The target is a bacterial glyoxalase-like domain-containing protein.

Target sequence: MPTHNQIDLVEFPVADDRGLRGARAFYESAFDWTFTDYGEYLDTSDSGTVAGFNAVADDHRQTMPMVVIYVDDLEAARSRVTDAGGTVLHDIYAFPGGRRFHFADPAGNELAVWSA

Starting binder sequence: SSEEEYQESIKEAIKEFFRSPEGKEKLEELKEKGLADVEYLAGMTPEQWSELASEMGKNLGVNYGVGTAIEAFMIKNPKAAAEIIKSALEEVEQ

Every structure and binding outcome here comes from computation, not from experiment.

Candidate 1 carries S1M and V66I. The binder's S1 grazes target D37, and V66, in helix 5, rests against target Y38, Y41 and D43. Predicted binding after these edits is about unchanged, and the baseline stays. M1 makes no lasting contact, while I66 keeps the same three partners, so its extra carbon appears to fit without adding much.

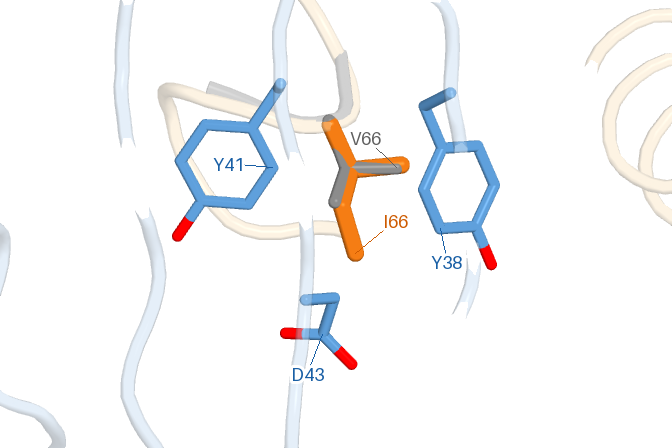
V66I beside target Y38, Y41 and D43, with the old side chain in gray, the new one in orange and target residues in blue. These views use one predicted model apiece and draw its polar contacts as dashes; only those that persist from model to model count as bonds in the text.

Candidate 2 pairs V66I with K26F, at a helix 2 position off the interface. Binding is expected to stay level with the baseline, and neither edit is kept. F26 does not engage the target, and I66 again reproduces the contacts of valine.

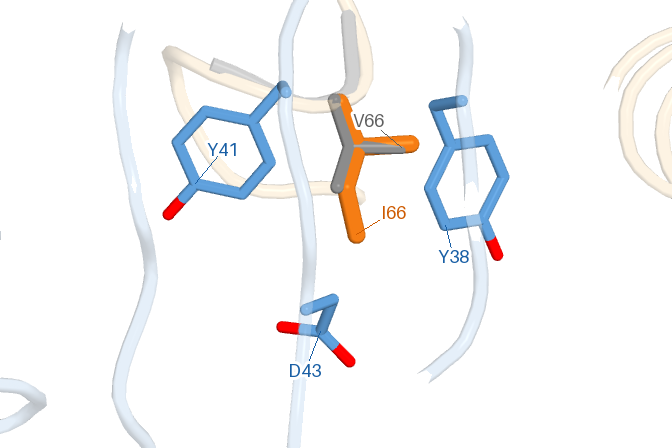
V66I with target Y38, Y41 and D43.

Candidate 3 combines S54D in helix 4 with G67M and A72S in helix 5. The old residues only brush the target: S54 at P96 and G97, G67 at P96, and A72 at E40. Predicted binding rises sharply, and this becomes the baseline. D54 hydrogen-bonds to the target's G97 backbone, M67 packs against P96, and S72 hydrogen-bonds to E40. Firming up three marginal contacts probably explains the gain, though their shares cannot be separated.

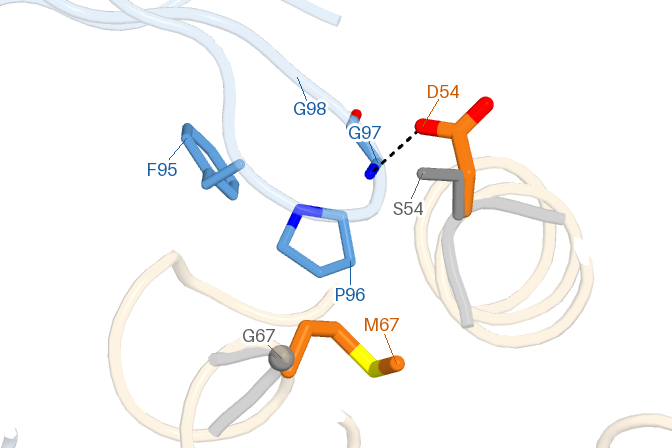
S54D and G67M beside target F95, P96, G97 and G98.

Candidate 4 is S9F, in helix 1, where serine hydrogen-bonds to the backbone of target D37 and lies against Y38. Predicted binding is greatly reduced, and the edit is dropped. The binder can no longer be placed reliably on the target. Phenylalanine lacks the hydroxyl and is probably too large to sit so near the target backbone.

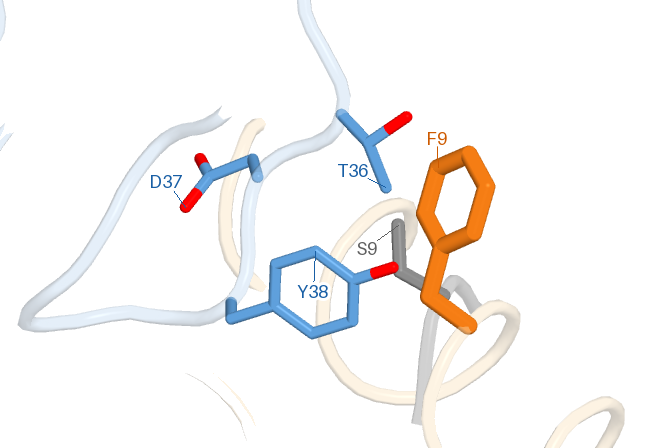
S9F with target T36, D37 and Y38.

Candidate 5, A69L, enlarges a helix 5 residue that touches target Y38 and E40. Binding is expected to fall far below the baseline, so alanine stays. L69 additionally reaches target Y41 and V56, and binder N63 gains a hydrogen bond to D43, but binder Y6, A53 and N63 lose packing against D37, P96 and L9, respectively. The added bulk seems to push other parts of the interface apart.

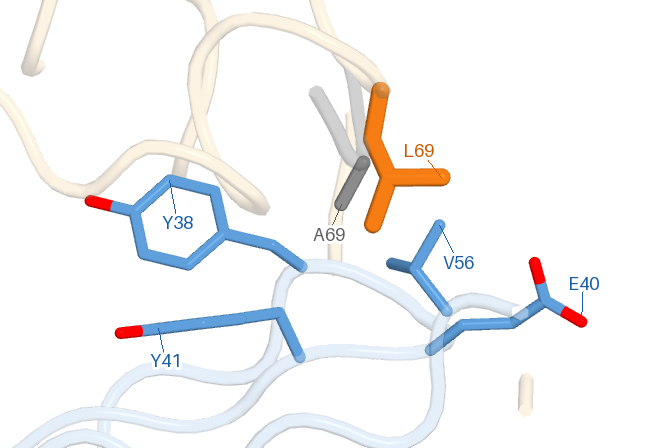
A69L among target Y38, E40, Y41 and V56.

Candidate 6 carries Y6H and Y64E. In helix 1, Y6 lies along target D37, Y38 and G39; in helix 5, Y64 hydrogen-bonds to target D58 and touches Y93, F95 and R100. Modelled binding stays level, and the baseline stands. H6 retains all three neighbors. E64 loses D58 and Y93 but forms a salt bridge with R100, which may offset those losses and the like charge of nearby target E11.

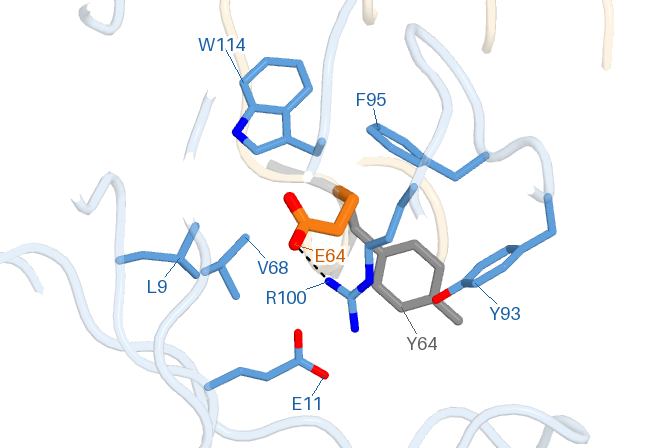
Y64E with target residues including E11, Y93, F95 and R100.

Candidate 7 makes Y6R, against the same D37–G39 stretch of the target, and N59E, at a helix 4 position without steady contact. Predicted binding is essentially unchanged, and neither edit is retained. R6 keeps the packing and adds salt bridges to target D17 and D37, while binder E5 stops packing against D37. The new charge pairs may barely repay the cost of shedding water.

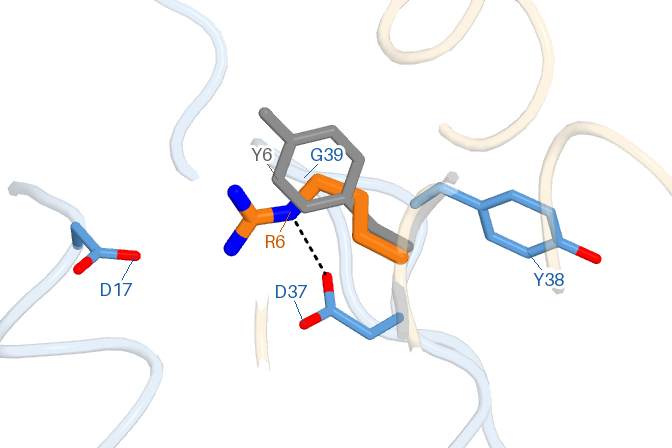
Y6R with target D17, D37, Y38 and G39.

Candidate 8 combines E5H, A53L and S72D. E5, in helix 1, forms a salt bridge with target R24 and touches D37; A53, in helix 4, meets target P96; S72 hydrogen-bonds to target E40. Binding is expected to decrease steeply, and the baseline holds. H5 loses the salt bridge, L53 still meets P96, and D72 sets a negative charge beside E40. Either electrostatic change could be responsible, and the larger leucine cannot be excluded.

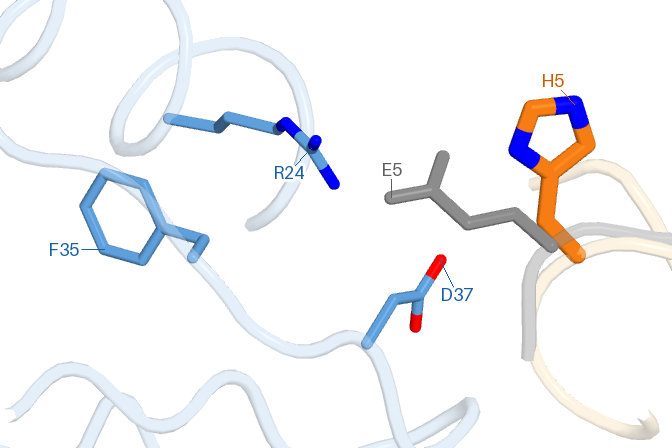
E5H with target R24, F35 and D37.

Candidate 9 carries G61D, at a loop position free of the target, and Y64F, which removes the hydroxyl from the residue contacting target D58, Y93, F95 and R100. Predicted binding rises, and both edits enter the baseline. F64 packs against target E11, F95 and R100, D61 skims target M1, and binder N63 trades packing on L9 for a hydrogen bond to D43. The region may settle more comfortably, but neither edit is tested alone.

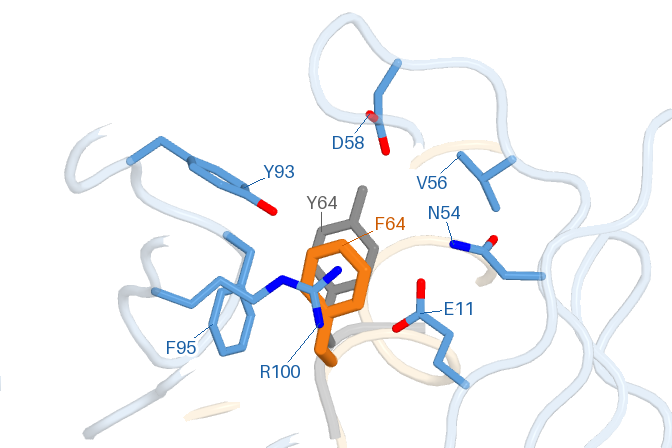
Y64F with target residues including E11, D58, Y93, F95 and R100.

Candidate 10 makes S9V, F64E and M67Y. On the target, S9 contacts D37 and Y38, F64 contacts E11, F95 and R100, and M67 contacts P96. Predicted binding is much reduced, and all three edits are discarded. No dependable bound arrangement emerges, so contacts cannot assign the cause. Loss of the serine hydroxyl is one suspect, consistent with S9F.

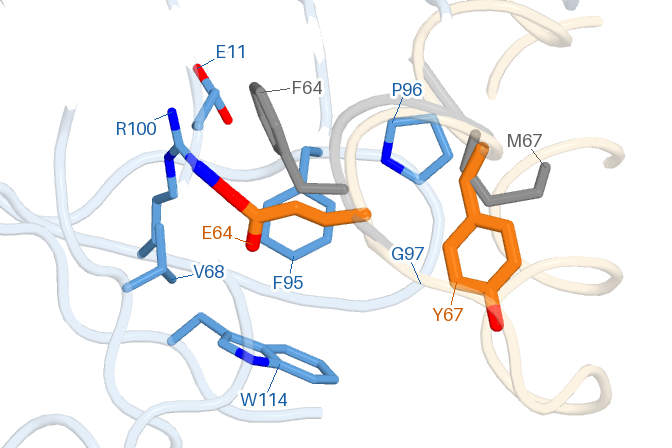
F64E and M67Y with target residues including E11, F95, P96 and R100.

Candidate 11 is A13V, at a helix 1 position with no sustained target contact. Binding is expected to increase relative to the baseline, and the edit is carried forward. V13 reaches target Y38, probably filling a gap beside a ring that several binder residues already surround.

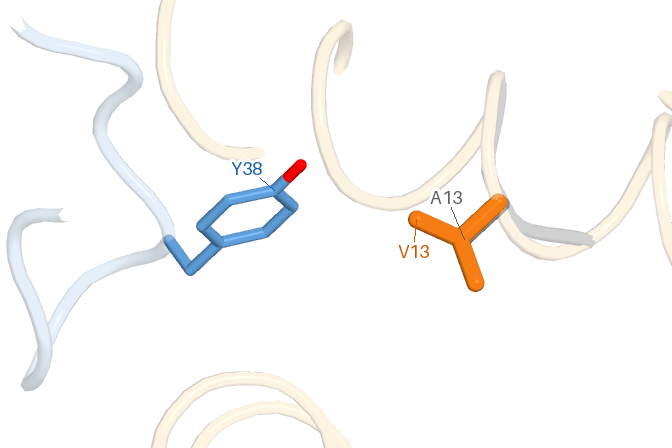
A13V beside target Y38.

Candidate 12 combines Y6R, E16A and F64P. Y6 touches target D37–G39, E16 in helix 1 has no steady partner, and F64 touches target E11, F95 and R100. Computed binding drops, and the baseline stays. R6 pairs with D37, P64 meets target F95 and W114, and binder D61 bonds to the backbone of M1, but binder S9 loses its hydrogen bond. Since Y6R is tolerated in candidate 7, proline is the likelier cause, giving up E11 and R100 and perhaps reshaping the start of helix 5.

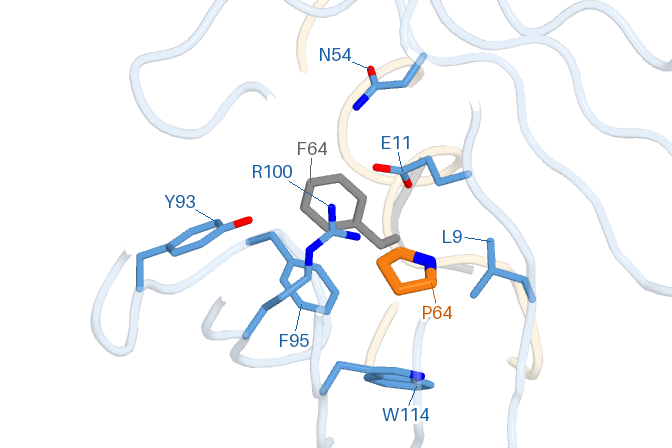
F64P with target residues including E11, F95, R100 and W114.

Candidate 13, M67R, replaces the helix 5 methionine resting on target P96. Predicted binding is improved, and this is the new baseline. R67 lies against target F95 and P96 and hydrogen-bonds to the backbones of P96 and G97, although binder T68 loosens from V56. Arginine seems to suit this loop because its long stem packs while its tip donates hydrogen bonds to backbone carbonyls.

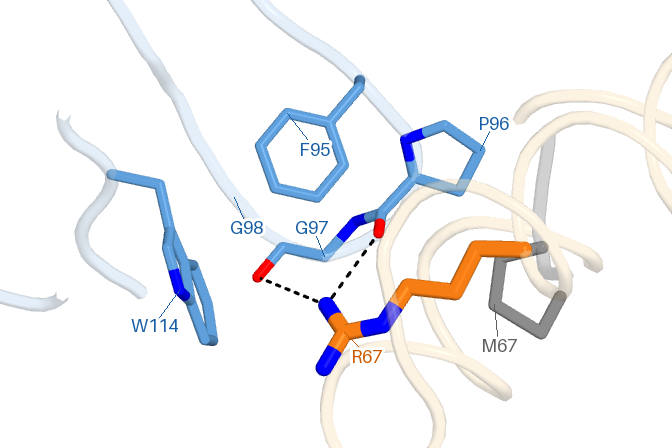
M67R with target F95, P96, G97, G98 and W114.

Candidate 14 carries E71P and K76G in helix 5, where E71 touches target P96 and K76 forms a salt bridge with target E40. Binding is expected to decrease greatly, and the edits are set aside. The modelled complex is too uncertain to read. Both replacements tend to destabilize helices, and glycine cannot make the salt bridge, so shape and charge may both suffer.

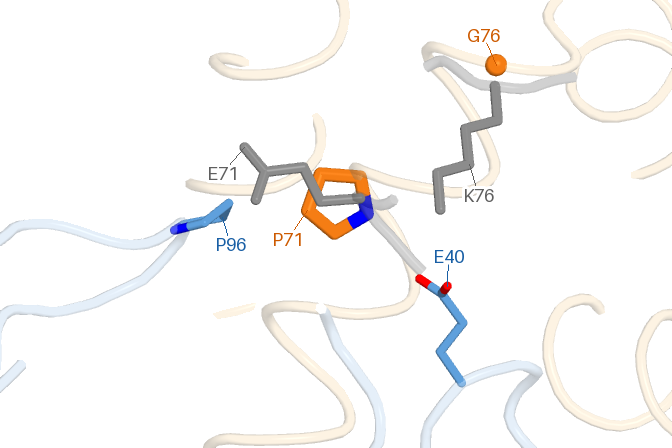
E71P and K76G with target E40 and P96.

Candidate 15 is G57D, in helix 4, where glycine lightly contacts target P96 and G97. Predicted binding drops steeply, so glycine stays. The binder shifts, leaving D57 just touching target M1. Binder A53, D54 and K58 all lose their hold on P96 or G97, despite new contacts from binder F64 and E71. There is probably no room for aspartate where helix 4 meets this loop.

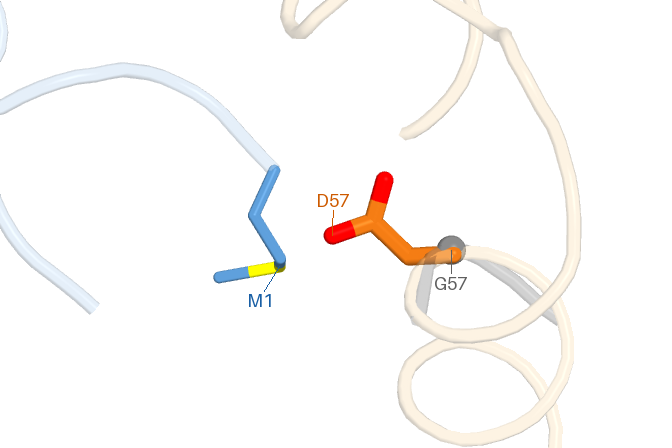
G57D near target M1, with the old binder laid onto the new pose.

Candidate 16 makes G65Y and T68L in helix 5. G65 only grazes target Y41, as T68 does V56, F95 and P96. Predicted binding is strongly reduced, and the baseline is retained. Y65 contacts target E11, Y41 and N54, and L68 contacts P96, but binder F64, V66 and A69 lose E11, D43 and Y41, respectively. As with A69L, bulk appears to displace existing packing.

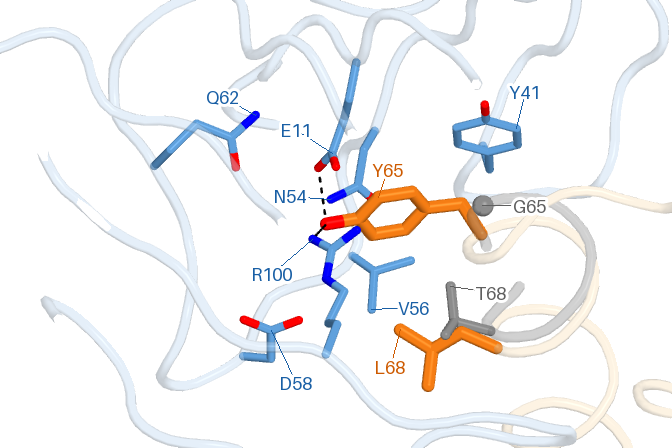
G65Y and T68L with target residues including E11, Y41, N54 and V56.

Candidate 17 carries S2K and Y6K. S2, in the opening loop, brushes target D37, and Y6 covers D37–G39. Binding is expected to decrease, and neither edit is kept. K2 remains marginal, while K6 holds Y38 and G39 but loses D37. That contact may matter, since histidine and arginine both preserve it, though a contribution from K2 is possible.

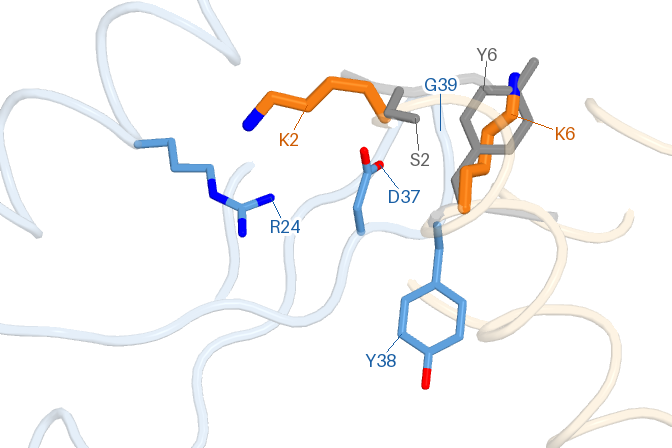
Y6K and S2K with target R24, D37, Y38 and G39.

Candidate 18 pairs V62T, at a loop position without steady contact, with F64H, at the ring facing target E11, F95 and R100. Modelled binding stays about level, and the baseline stands. H64 packs against F95 and R100 and hydrogen-bonds to E11 and R100, while binder N63 loses its contacts with target Y41. The gains and losses plausibly cancel.

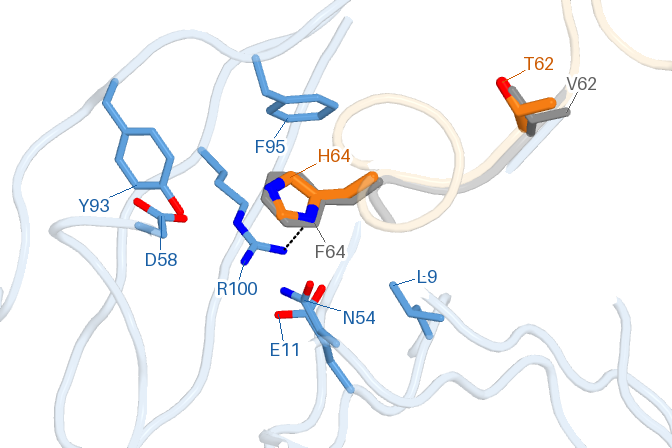
F64H and V62T with target residues including E11, F95 and R100.

Candidate 19, R67Y, replaces the arginine engaging target F95, P96 and G97. Predicted binding is reduced, and arginine stays. Y67 scarcely reaches P96, and packing shifts around binder F64, T68 and I70. The rigid ring probably cannot follow the loop or replace arginine's backbone hydrogen bonds.

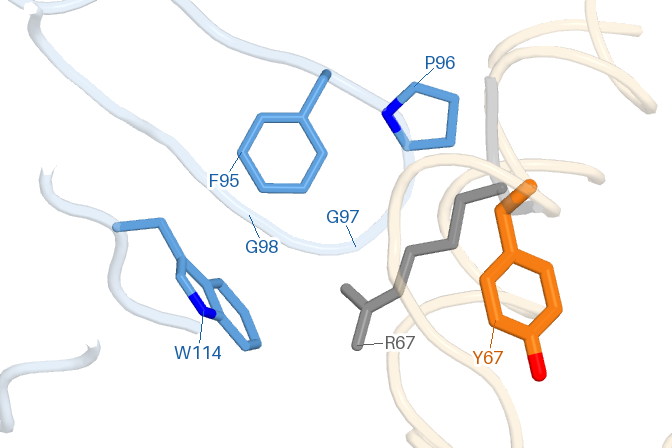
R67Y with target F95, P96, G97, G98 and W114.

The best design overall is candidate 13, carrying A13V, S54D, G61D, Y64F, G67R and A72S. It is predicted to bind far better than the starting design.

Final binder sequence: SSEEEYQESIKEVIKEFFRSPEGKEKLEELKEKGLADVEYLAGMTPEQWSELADEMGKNLDVNFGVRTAIESFMIKNPKAAAEIIKSALEEVEQ

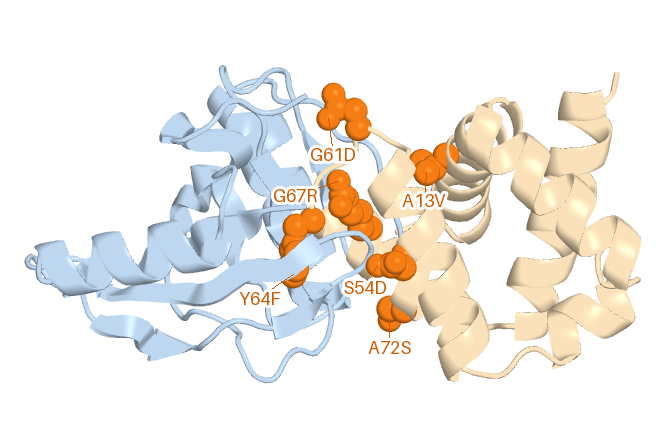
The whole final complex, with the target in pale blue, the binder in pale orange and side chains that differ from the start as orange spheres.

The predictions favor a binder that holds two target regions at once. Around target D37–D43, they favor a small hydrogen-bonding serine at binder position 9 and modest hydrophobic side chains against Y38: V13, valine or isoleucine at 66, A69 and I70. Position 6 accepts tyrosine, histidine or arginine. Polar contacts border this patch, with binder E5 meeting target R24, N63 meeting Y41 and D43, and S72 and K76 meeting E40.

Around target F95–R100, they favor side chains that pack along the loop or bond to its backbone, most clearly binder R67, accompanied by A53, D54, K58 and E71. Phenylalanine or histidine suits position 64, and glutamate roughly matches tyrosine there in one pairing.

The predictions disfavor enlarging binder S9, G57 or A69, or G65 and T68 together, even where the larger residue gains contacts of its own. Combined edits also argue, less directly, against proline or added glycine in helix 5, lysines at 2 and 6, loss of the salt bridge to target R24, and a negative charge facing target E40.